# An antibody against a starvation-inducible DNA-binding protein

A helical glutamate, set among lysines, an arginine and exposed leucines, marks this site on the starvation-inducible DNA-binding protein of Bacteroidota. The binder is an antibody Fv. All structures and binding effects described here are computed, and however plausible, they remain unmeasured predictions.

Target: MKTNNSQLAERLNVLLSDYQIFYQNLRNMHWNVKGSQFFMLHEKYEELYNEAAATVDEIAERILMIGGKPLHTFADYLKTAGLKEAGYVSDGKEGIELVLENSRYLLKSFKEILELAEGDEGTSALMSDLIGSTEKRIWMLGSCLG

Starting antibody: VH: EVQLVESGGGLIQPGGSLRLSCVVSGFDSNLVRMSWIRQAPGKGLEWVSVILGKSLTFYADSVKGRFTISRDSSQNTLYLQMNSLRAEDTAVYYCARQGQDEVAWGQGTLVTVSS VL: DIQMTQSPSPLSASVGDRVTITCQASQDVGSFLNWYQQKPGKAPKLLIHDGNILQAGVPSRFSGSGSGTDFTFTISSLQPEDIATYYCQQDYRLLGTFGGGTKVEIK

Here is the predicted structure of the unmutated complex.
């Protein structure tokens, strides 16, 4: 199904807002992780939040490229995001499960936007790249849970 | 805690119109995914319509062109305008709000289309 | 639309039995498959999302498995309170379609 650029920008702003929350959830877990998996997860969460920050920029710039206006306040991100802020999380298994939950939610959003972006090769390419890396993340983190 | 309350159901003749309402409380976001799902008496669940954000709407083939989903984000109210009603539209109509990893359902409102 | 086919329908079993319900999608839906329980006169209740993840508060006797097009819902030991109709639903596409339902009854 094809949407106009205004509708697509609206949907991308929801994704932008979700990614800001995801970014902060990863930083929360990076700061607070404890236990036997500390060294691995501390490093992995840092890698993931750096990737999330780069993705935030790509989404915001894509919104601009299609003539939209990216949301730019924390208040708007919290109001717009469907992804939830994590509370205090320090347990390794709990943190991995939370990243998996966030990643599955984002994956649905990427596939939804891909369907809405029919004929917009730039948006579709961005979504396809995010789908690939997110499916890999889900597989790898799921393997940590056995 | 999300709470959903449907209203506007009733008895209507074929070809008539009804407007269903769903008042949603417990969320502040106007861009959350919301749906109408119906269940004919003694039958299974049938997805009817979904709205994403303010203006992205989708419909089952059985209701396209006759039903319109909309929302008033300032009042957290979801609507289903049903036109050209047919006997097969007789059902309990539920609204549902889909979150990250949970779904909230209303209690349903009965629409009966009968001569 | 993605068509969802459930079997069996209906199903009779004894308390303590292992109950298995299958759901087949007309297209690959990855792991985006939900299972609902509906008791008479009530709204449906989500039990399992993303194929195999239990909702909080759902008893561990309920489980889900599968991916792609073939999914299974299992009650490891049927209890009297599990009498209900069970539905699968894909939420991979914007058009989140349901299976036809499986009514589970006690013999």
């Amino acid at each position: 199904m094809k949407t106009n650029n205004s509708q697509l920008a609206e949907r991308l702003n929801v994704l932008l807002s979700d990614y800001q929350i995801f970014y902060q959830n990863l930083r929360n877990m990076h700061w607070n992780v404890k236990g036997s998996q500390f060294f691995m997860l501390h490093e992995k969460y840092e890698e993931l939040y750096n990737e999330a920050a780069a993705t935030v920029d790509e989404i915001a710039e894509r919104i601009l490229m299609i003539g939209g206006k990216p949301l730019h306040t924390f208040a708007d991100y919290l109001k717009t995001a469907g992804l939830k802020e994590a509370g205090y999380v320090s347990d390794g298994k709990e943190g991995i499960e939370l990243v998996l939950e966030n990643s599955r939610y984002l994956l649905k959003s990427f596939k939804e936007i891909l369907e809405l972006a029919e004929g917009d090769e730039g948006t579709s390419a961005l979504m396809s790249d995010l789908i690939g890396s997110t499916e890999k993340r889900i597989w790898m983190l799921g393997s940590c849970l056995g | 805690e999300v709470q959903l309350v449907e209203s506007g159901g009733g008895l209507i003749q074929p070809g008539g119109s009804l407007r269903l309402s769903c008042v949603v409380s417990g969320f502040d976001s106007n861009l959350v995914r919301m749906s109408w799902i119906r269940q004919a008496p003694g039958k299974g669940l049938e997805w009817v319509s979904v709205i994403l954000g303010k203006s992205l709407t989708f419909y089952a083939d059985s209701v396209k062109g006759r039903f319109t989903i909309s929302r008033d984000s300032s009042q957290n109210t979801l609507y289903l305008q049903m036109n050209s009603l047919r006997a097969e539209d007789t059902a309990v109509y539920y609204c549902a709000r889909q979150g990250q990893d949970e779904v909230a359902w209303g209690q349903g409102t009965l629409v009966t289309v009968s001569s | 639309d993605i068509q969802m086919t459930q079997s069996p329908s209906p199903l009779s079993a004894s308390v303590g039995d292992r109950v298995t319900i299958t759901c087949q999608a007309s297209q690959d839906v990855g792991s985006f498959l939900n299972w609902y329980q509906q008791k008479p006169g009530k709204a449906p209740k989500l039990l399992i999302h993303d194929g195999n993840i239990l909702q909080a508060g759902v008893p561990s006797r309920f489980s889900g498995s599968g991916s792609g097009t073939d999914f299974t819902f299992t009650i490891s030991s049927l209890q009297p309170e599990d009498i209900a109709t069970y539905y699968c639903q894909q939420d991979y596409r914007l058009l989140g379609t349901f299976g036809g339902g499986t009514k589970v009854e006690i013999k």

Antibody residues carry H: or L: for the heavy or light chain, and target residues have no prefix. Numbering is sequential along each chain. Each variant is made from, and compared with, the template, the best design so far.

## Around K108, K84 and E112

The first variant combines F to R at position H:58 (CDR-H2) with D to W at position L:50 (CDR-L2), and predicted affinity decreases sharply. In the template, H:F58 rests against M1 and L116, while L:D50 forms a salt bridge with K108. The variant cannot be placed reliably. Losing either the hydrophobic contact or the charge pair could be responsible.

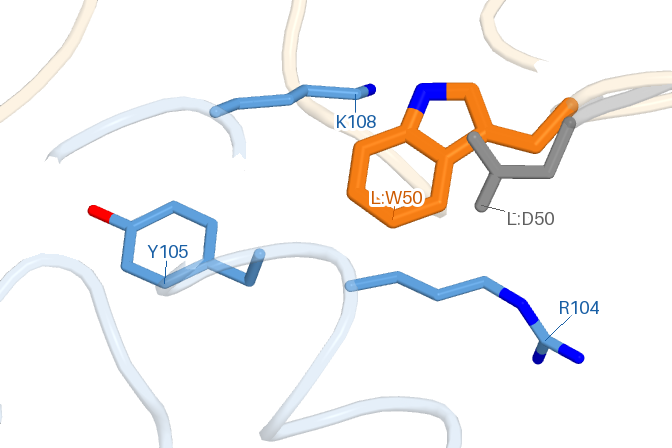
D to W at position L:50, overlaid on the template pose, with the old side chain gray, the new one orange, and target residues R104, Y105 and K108 blue. In every panel, a dashed line is a polar contact in that particular model; the text counts only contacts that most of the models share.

With Q to T at position H:100 (CDR-H3), the antibody is much less likely to bind, by the model. The glutamine hydrogen-bonds to the K84 backbone and lies against Y105. Threonine is probably too short to do both, although its binding geometry is uncertain.

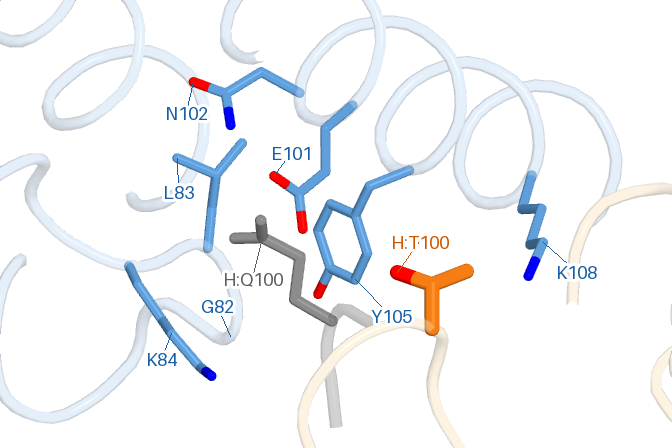
Q to T at position H:100, overlaid on the template pose near K84 and Y105.

R to G at position H:33 (CDR-H1) greatly decreases predicted affinity. The arginine forms a salt bridge with the helical glutamate, E112. Glycine has no side chain to supply that charge, and no dependable complex emerges.

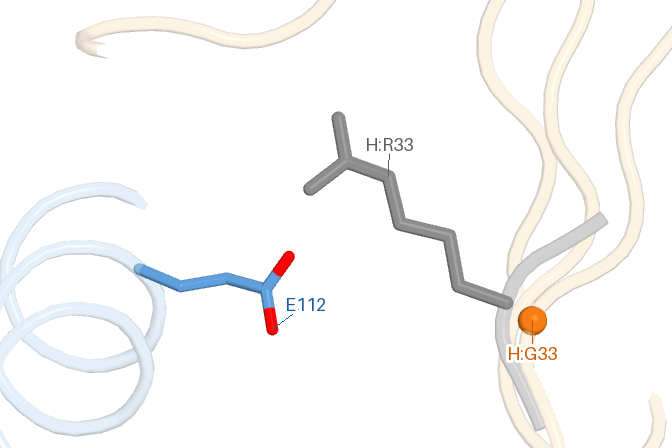
R to G at position H:33, overlaid on the template pose beside E112.

## The surfaces at E10 and E101

After G to F at position H:53 (CDR-H2), predicted affinity decreases. Glycine only grazes E10, whereas the ring meets E10, R11 and V14. These added contacts do not explain the loss; perhaps the loop needs the small size or backbone freedom of glycine.

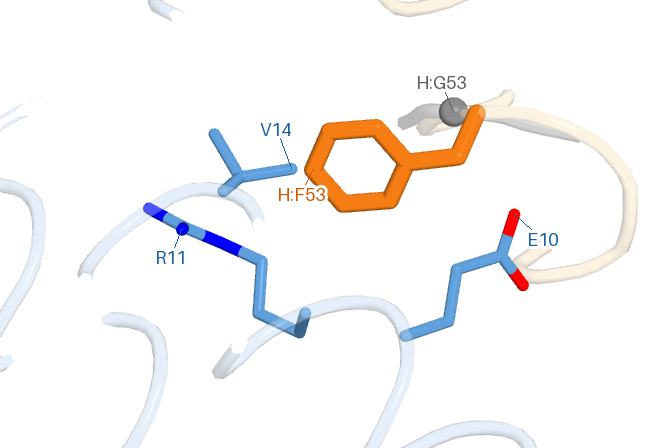
G to F at position H:53, with E10, R11 and V14.

D to N at position H:101 (CDR-H3) brings a large increase in predicted affinity. The aspartate presses against the target's E101, putting negative charges together. Asparagine, similar in shape but neutral, only brushes E101 and K108, so relief of repulsion is the likely benefit. Elsewhere, H:N30 and H:L31 settle against K79, the latter adding a backbone hydrogen bond, while L:L94 loses its packing with E115. This variant becomes the template.

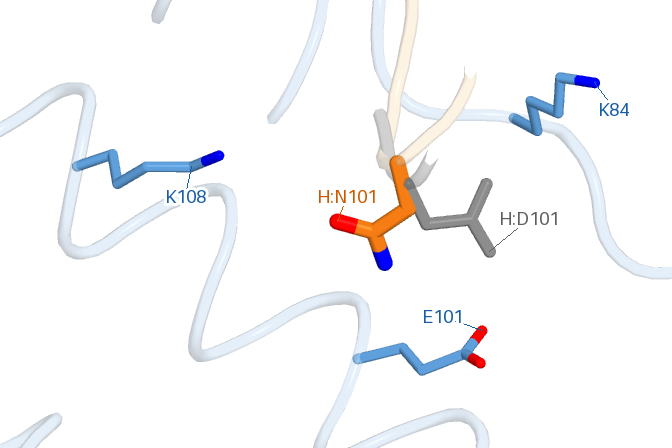
D to N at position H:101, with K84, E101 and K108.

S to D at position H:55 (CDR-H2) makes binding less likely, by the model. Serine hydrogen-bonds to E10 through both backbone and side chain. Aspartate instead confronts E10 with a like charge, which probably outweighs the hydrogen bonds gained by H:N101 and L:L94. H:L31 also loses its hold on K79.

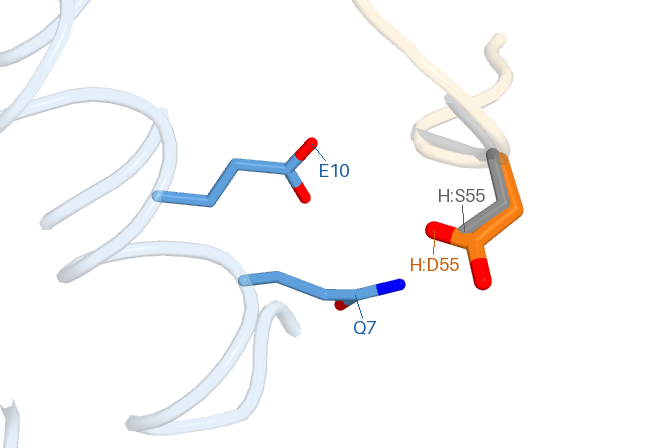
S to D at position H:55 near Q7 and E10, with the template overlaid on the variant's pose.

## Between R11 and E112

Predicted affinity decreases steeply with R to N at position H:33. The arginine pairs with E112 despite lying near the positive R11. Asparagine would remove that repulsion, yet, like glycine, it yields no trustworthy pose. Together the substitutions suggest that the salt bridge is worth more than the repulsion costs.

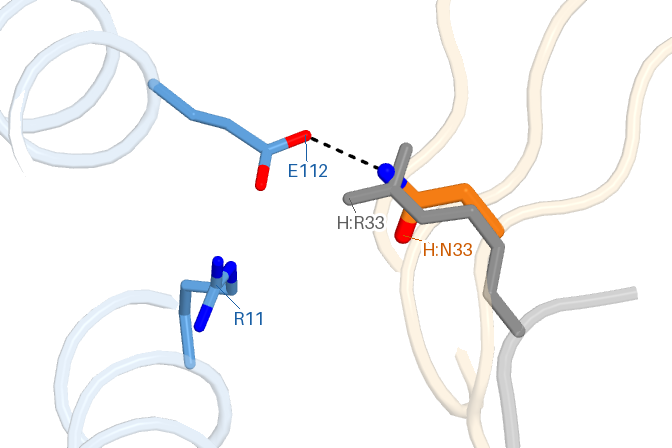
R to N at position H:33, with R11 and E112.

L to D at position H:56 (CDR-H2) leaves the antibody far less likely to bind, by the model. Leucine lies across Q7, E10 and R11, with its backbone hydrogen-bonded to E10. Even polar residues offer carbon stems for such packing. The variant's placement is uncertain, but aspartate would plausibly cover those stems poorly and repel E10.

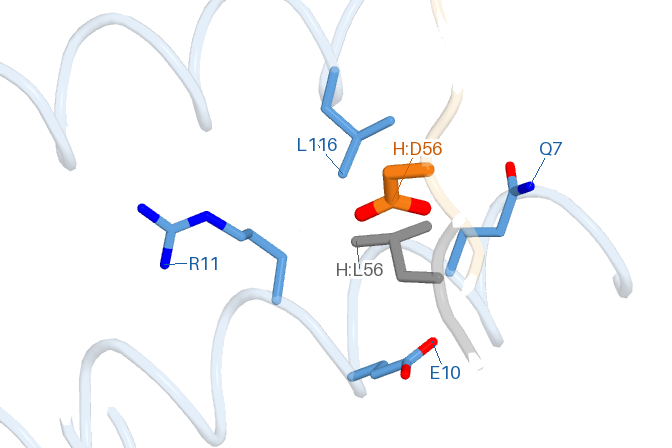
L to D at position H:56, with Q7, E10, R11 and L116.

For L to Y at position H:52 (CDR-H2), the decrease in predicted affinity is large. Tyrosine keeps leucine's contact with R11 and adds a hydrogen bond to E112, but H:L31 no longer packs with K79, nor H:F58 with T3. The bulky ring may unsettle the wider fit, at a cost the new bond cannot repay.

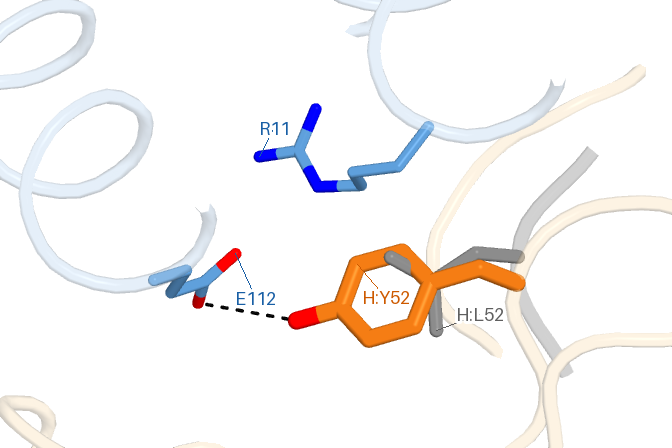
L to Y at position H:52, with R11 and E112.

## The A81–K84 loop and the helical flanks

G to R at position H:99 (CDR-H3) increases predicted affinity. Glycine scarcely reaches G82 and Y105. Arginine lies along G82 and K84 and hydrogen-bonds to the backbone of A81 and G82, although H:Q100 gives up its backbone bond to G82. Loops often expose carbonyl oxygens, which probably suit this long hydrogen-bond donor. The substitution joins the template.

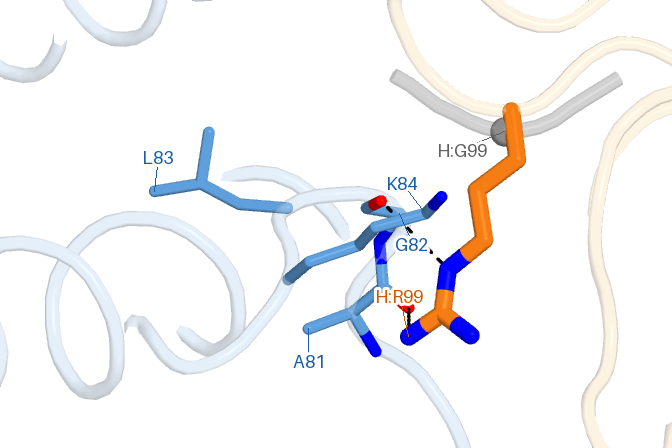
G to R at position H:99, with A81, G82, L83 and K84.

S to F at position L:31 (CDR-L1) leaves predicted affinity about the same. Serine has no persistent partner, while phenylalanine reaches R104 and L107. The extra packing brings no evident benefit, and the template keeps serine.

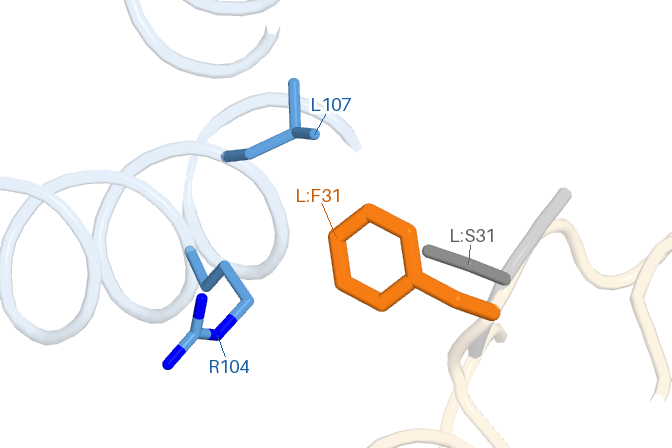
S to F at position L:31, with R104 and L107.

Combining K to N at position H:54 with L to Y at position H:56, both in CDR-H2, makes binding much less likely, by the model. The backbone hydrogen bond from H:K54 to E10 gives way to a glancing contact. Tyrosine retains leucine's contacts with Q7 and R11 and adds L116, while H:N30 loses its packing with K79, and L:L94 with M1. The loop may be displaced, but neither substitution can be singled out.

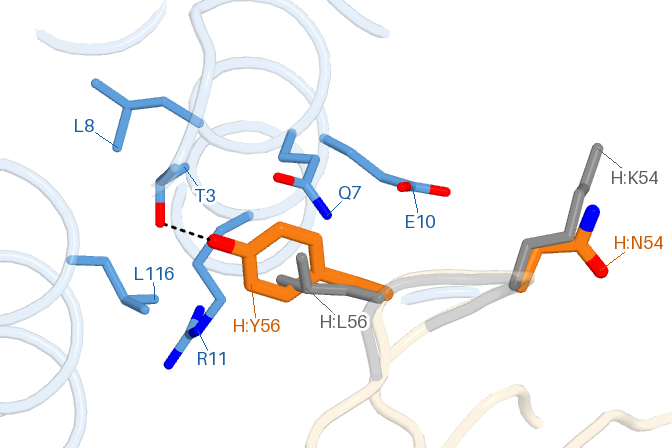
K to N at position H:54 and L to Y at position H:56, with Q7, E10, R11 and L116.

## The surroundings of E115, K84 and R11

Predicted affinity hardly changes with L to F at position L:94 (CDR-L3). Leucine contacts M1, E112 and L116, and its backbone hydrogen-bonds to E115. Phenylalanine covers R11, E112, E115 and L116 without that bond. Meanwhile H:L52 gains contact with R11 and H:F58 loses M1. The exchange appears even, and it is not adopted here.

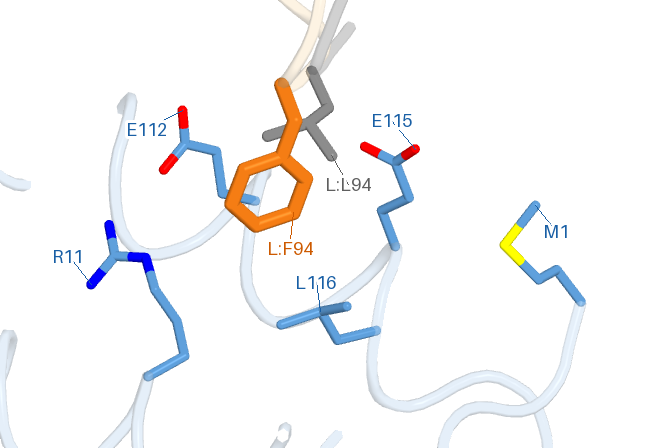
L to F at position L:94, with M1, R11, E112, E115 and L116.

With E to D at position H:102 (CDR-H3), binding is about as likely as before, by the model. Either acid rests against K84 and forms a salt bridge with it, suggesting that charge matters more than length. Glutamate stays.

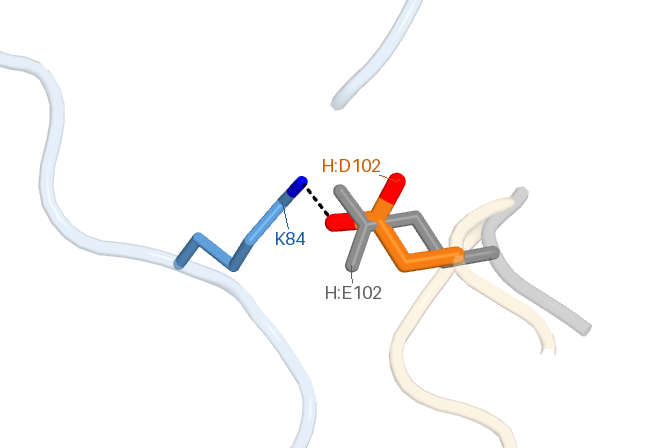
E to D at position H:102, beside K84.

Pairing L to F at position L:94 with L to R at position L:95 increases predicted affinity. L:L95 has no lasting target contact, but arginine forms a salt bridge with E115. L:F94 packs as it did alone, and neighboring L:R93 gains contact with E112 and a hydrogen bond to the K111 backbone. Because phenylalanine alone makes little difference, the arginine probably supplies the gain, though it may depend on the ring beside it. Both substitutions enter the template.

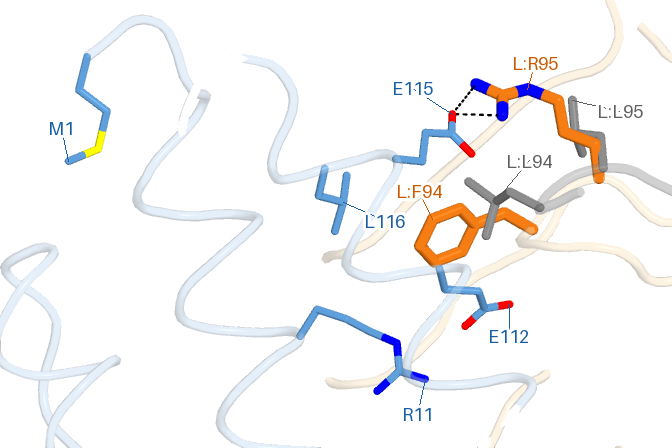
L to F at position L:94 and L to R at position L:95, with R11, E112, E115 and L116.

F to R at position L:94 decreases predicted affinity. Arginine keeps the ring's contacts with E112, E115 and L116 but loses R11. Both it and L:R93 now form salt bridges with E115, while L:R95 loses its own, and L:R93 gives up its K111 hydrogen bond and E112 packing. The adjacent arginines seem to compete for the same glutamate.

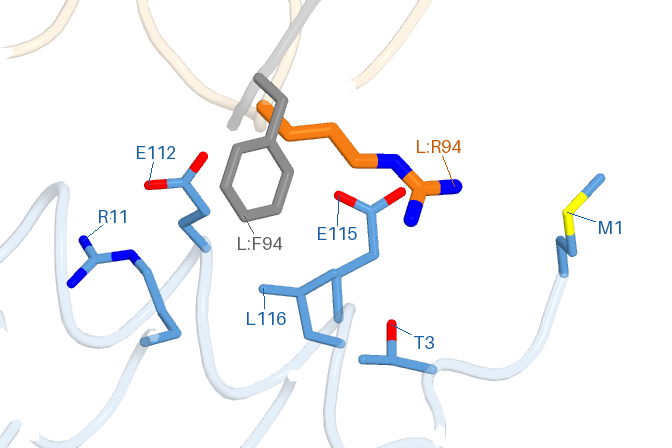
F to R at position L:94, with R11, E112, E115 and L116.

After L to I at position H:52, predicted affinity is essentially unchanged. Leucine leans on R11, whereas isoleucine only skims E10, R11, V14 and E112, and L:F94 also loses its R11 packing. Close contact with R11 thus appears dispensable here. The template retains leucine.

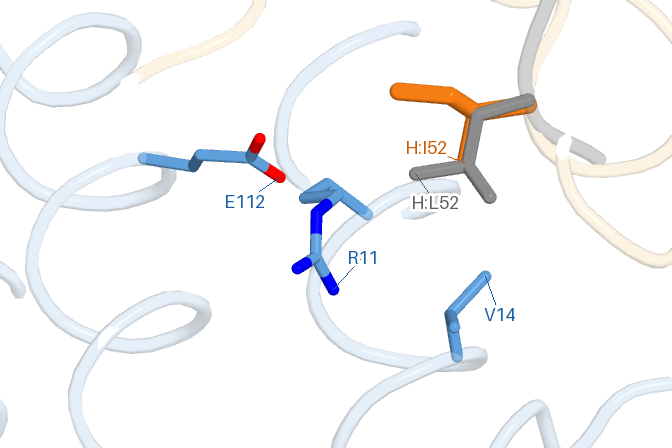
L to I at position H:52, with R11, V14 and E112.

## The whole interface

The best design carries D to N at position H:101, G to R at position H:99, L to F at position L:94 and L to R at position L:95. Its interface is confidently modelled, and its predicted affinity is far above that of the starting antibody.

Final antibody: VH: EVQLVESGGGLIQPGGSLRLSCVVSGFDSNLVRMSWIRQAPGKGLEWVSVILGKSLTFYADSVKGRFTISRDSSQNTLYLQMNSLRAEDTAVYYCARQRQNEVAWGQGTLVTVSS VL: DIQMTQSPSPLSASVGDRVTITCQASQDVGSFLNWYQQKPGKAPKLLIHDGNILQAGVPSRFSGSGSGTDFTFTISSLQPEDIATYYCQQDYRFRGTFGGGTKVEIK

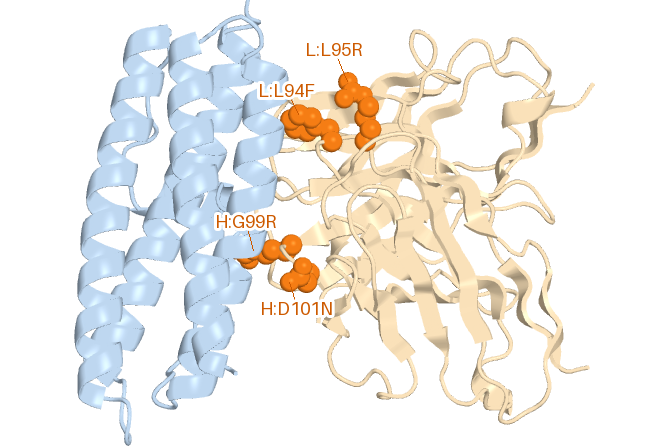
The final complex, with the target pale blue, the antibody pale orange, and side chains that differ from the start as orange spheres.

The predictions favor charges matched to their local partners: arginine at H:33 for E112, arginine at L:95 for E115, either acid at H:102 for K84, and neutral asparagine at H:101 beside E101. Along the target's A81–K84 loop, they favor long hydrogen-bond donors, arginine at H:99 and glutamine at H:100. Nonpolar packing suits leucine at H:56 and leucine or phenylalanine at L:94, while H:52 accepts leucine or isoleucine. H:F58, L:D50 and H:K54 are prudent to keep, although each is changed only as part of a pair.

The predictions disfavor acids facing E10 or E101, aromatic bulk at H:52 or H:53, and a further arginine crowded beside E115. Near E10, they prefer a compact CDR-H2 that keeps glycine at H:53 and the hydrogen-bonding serine at H:55.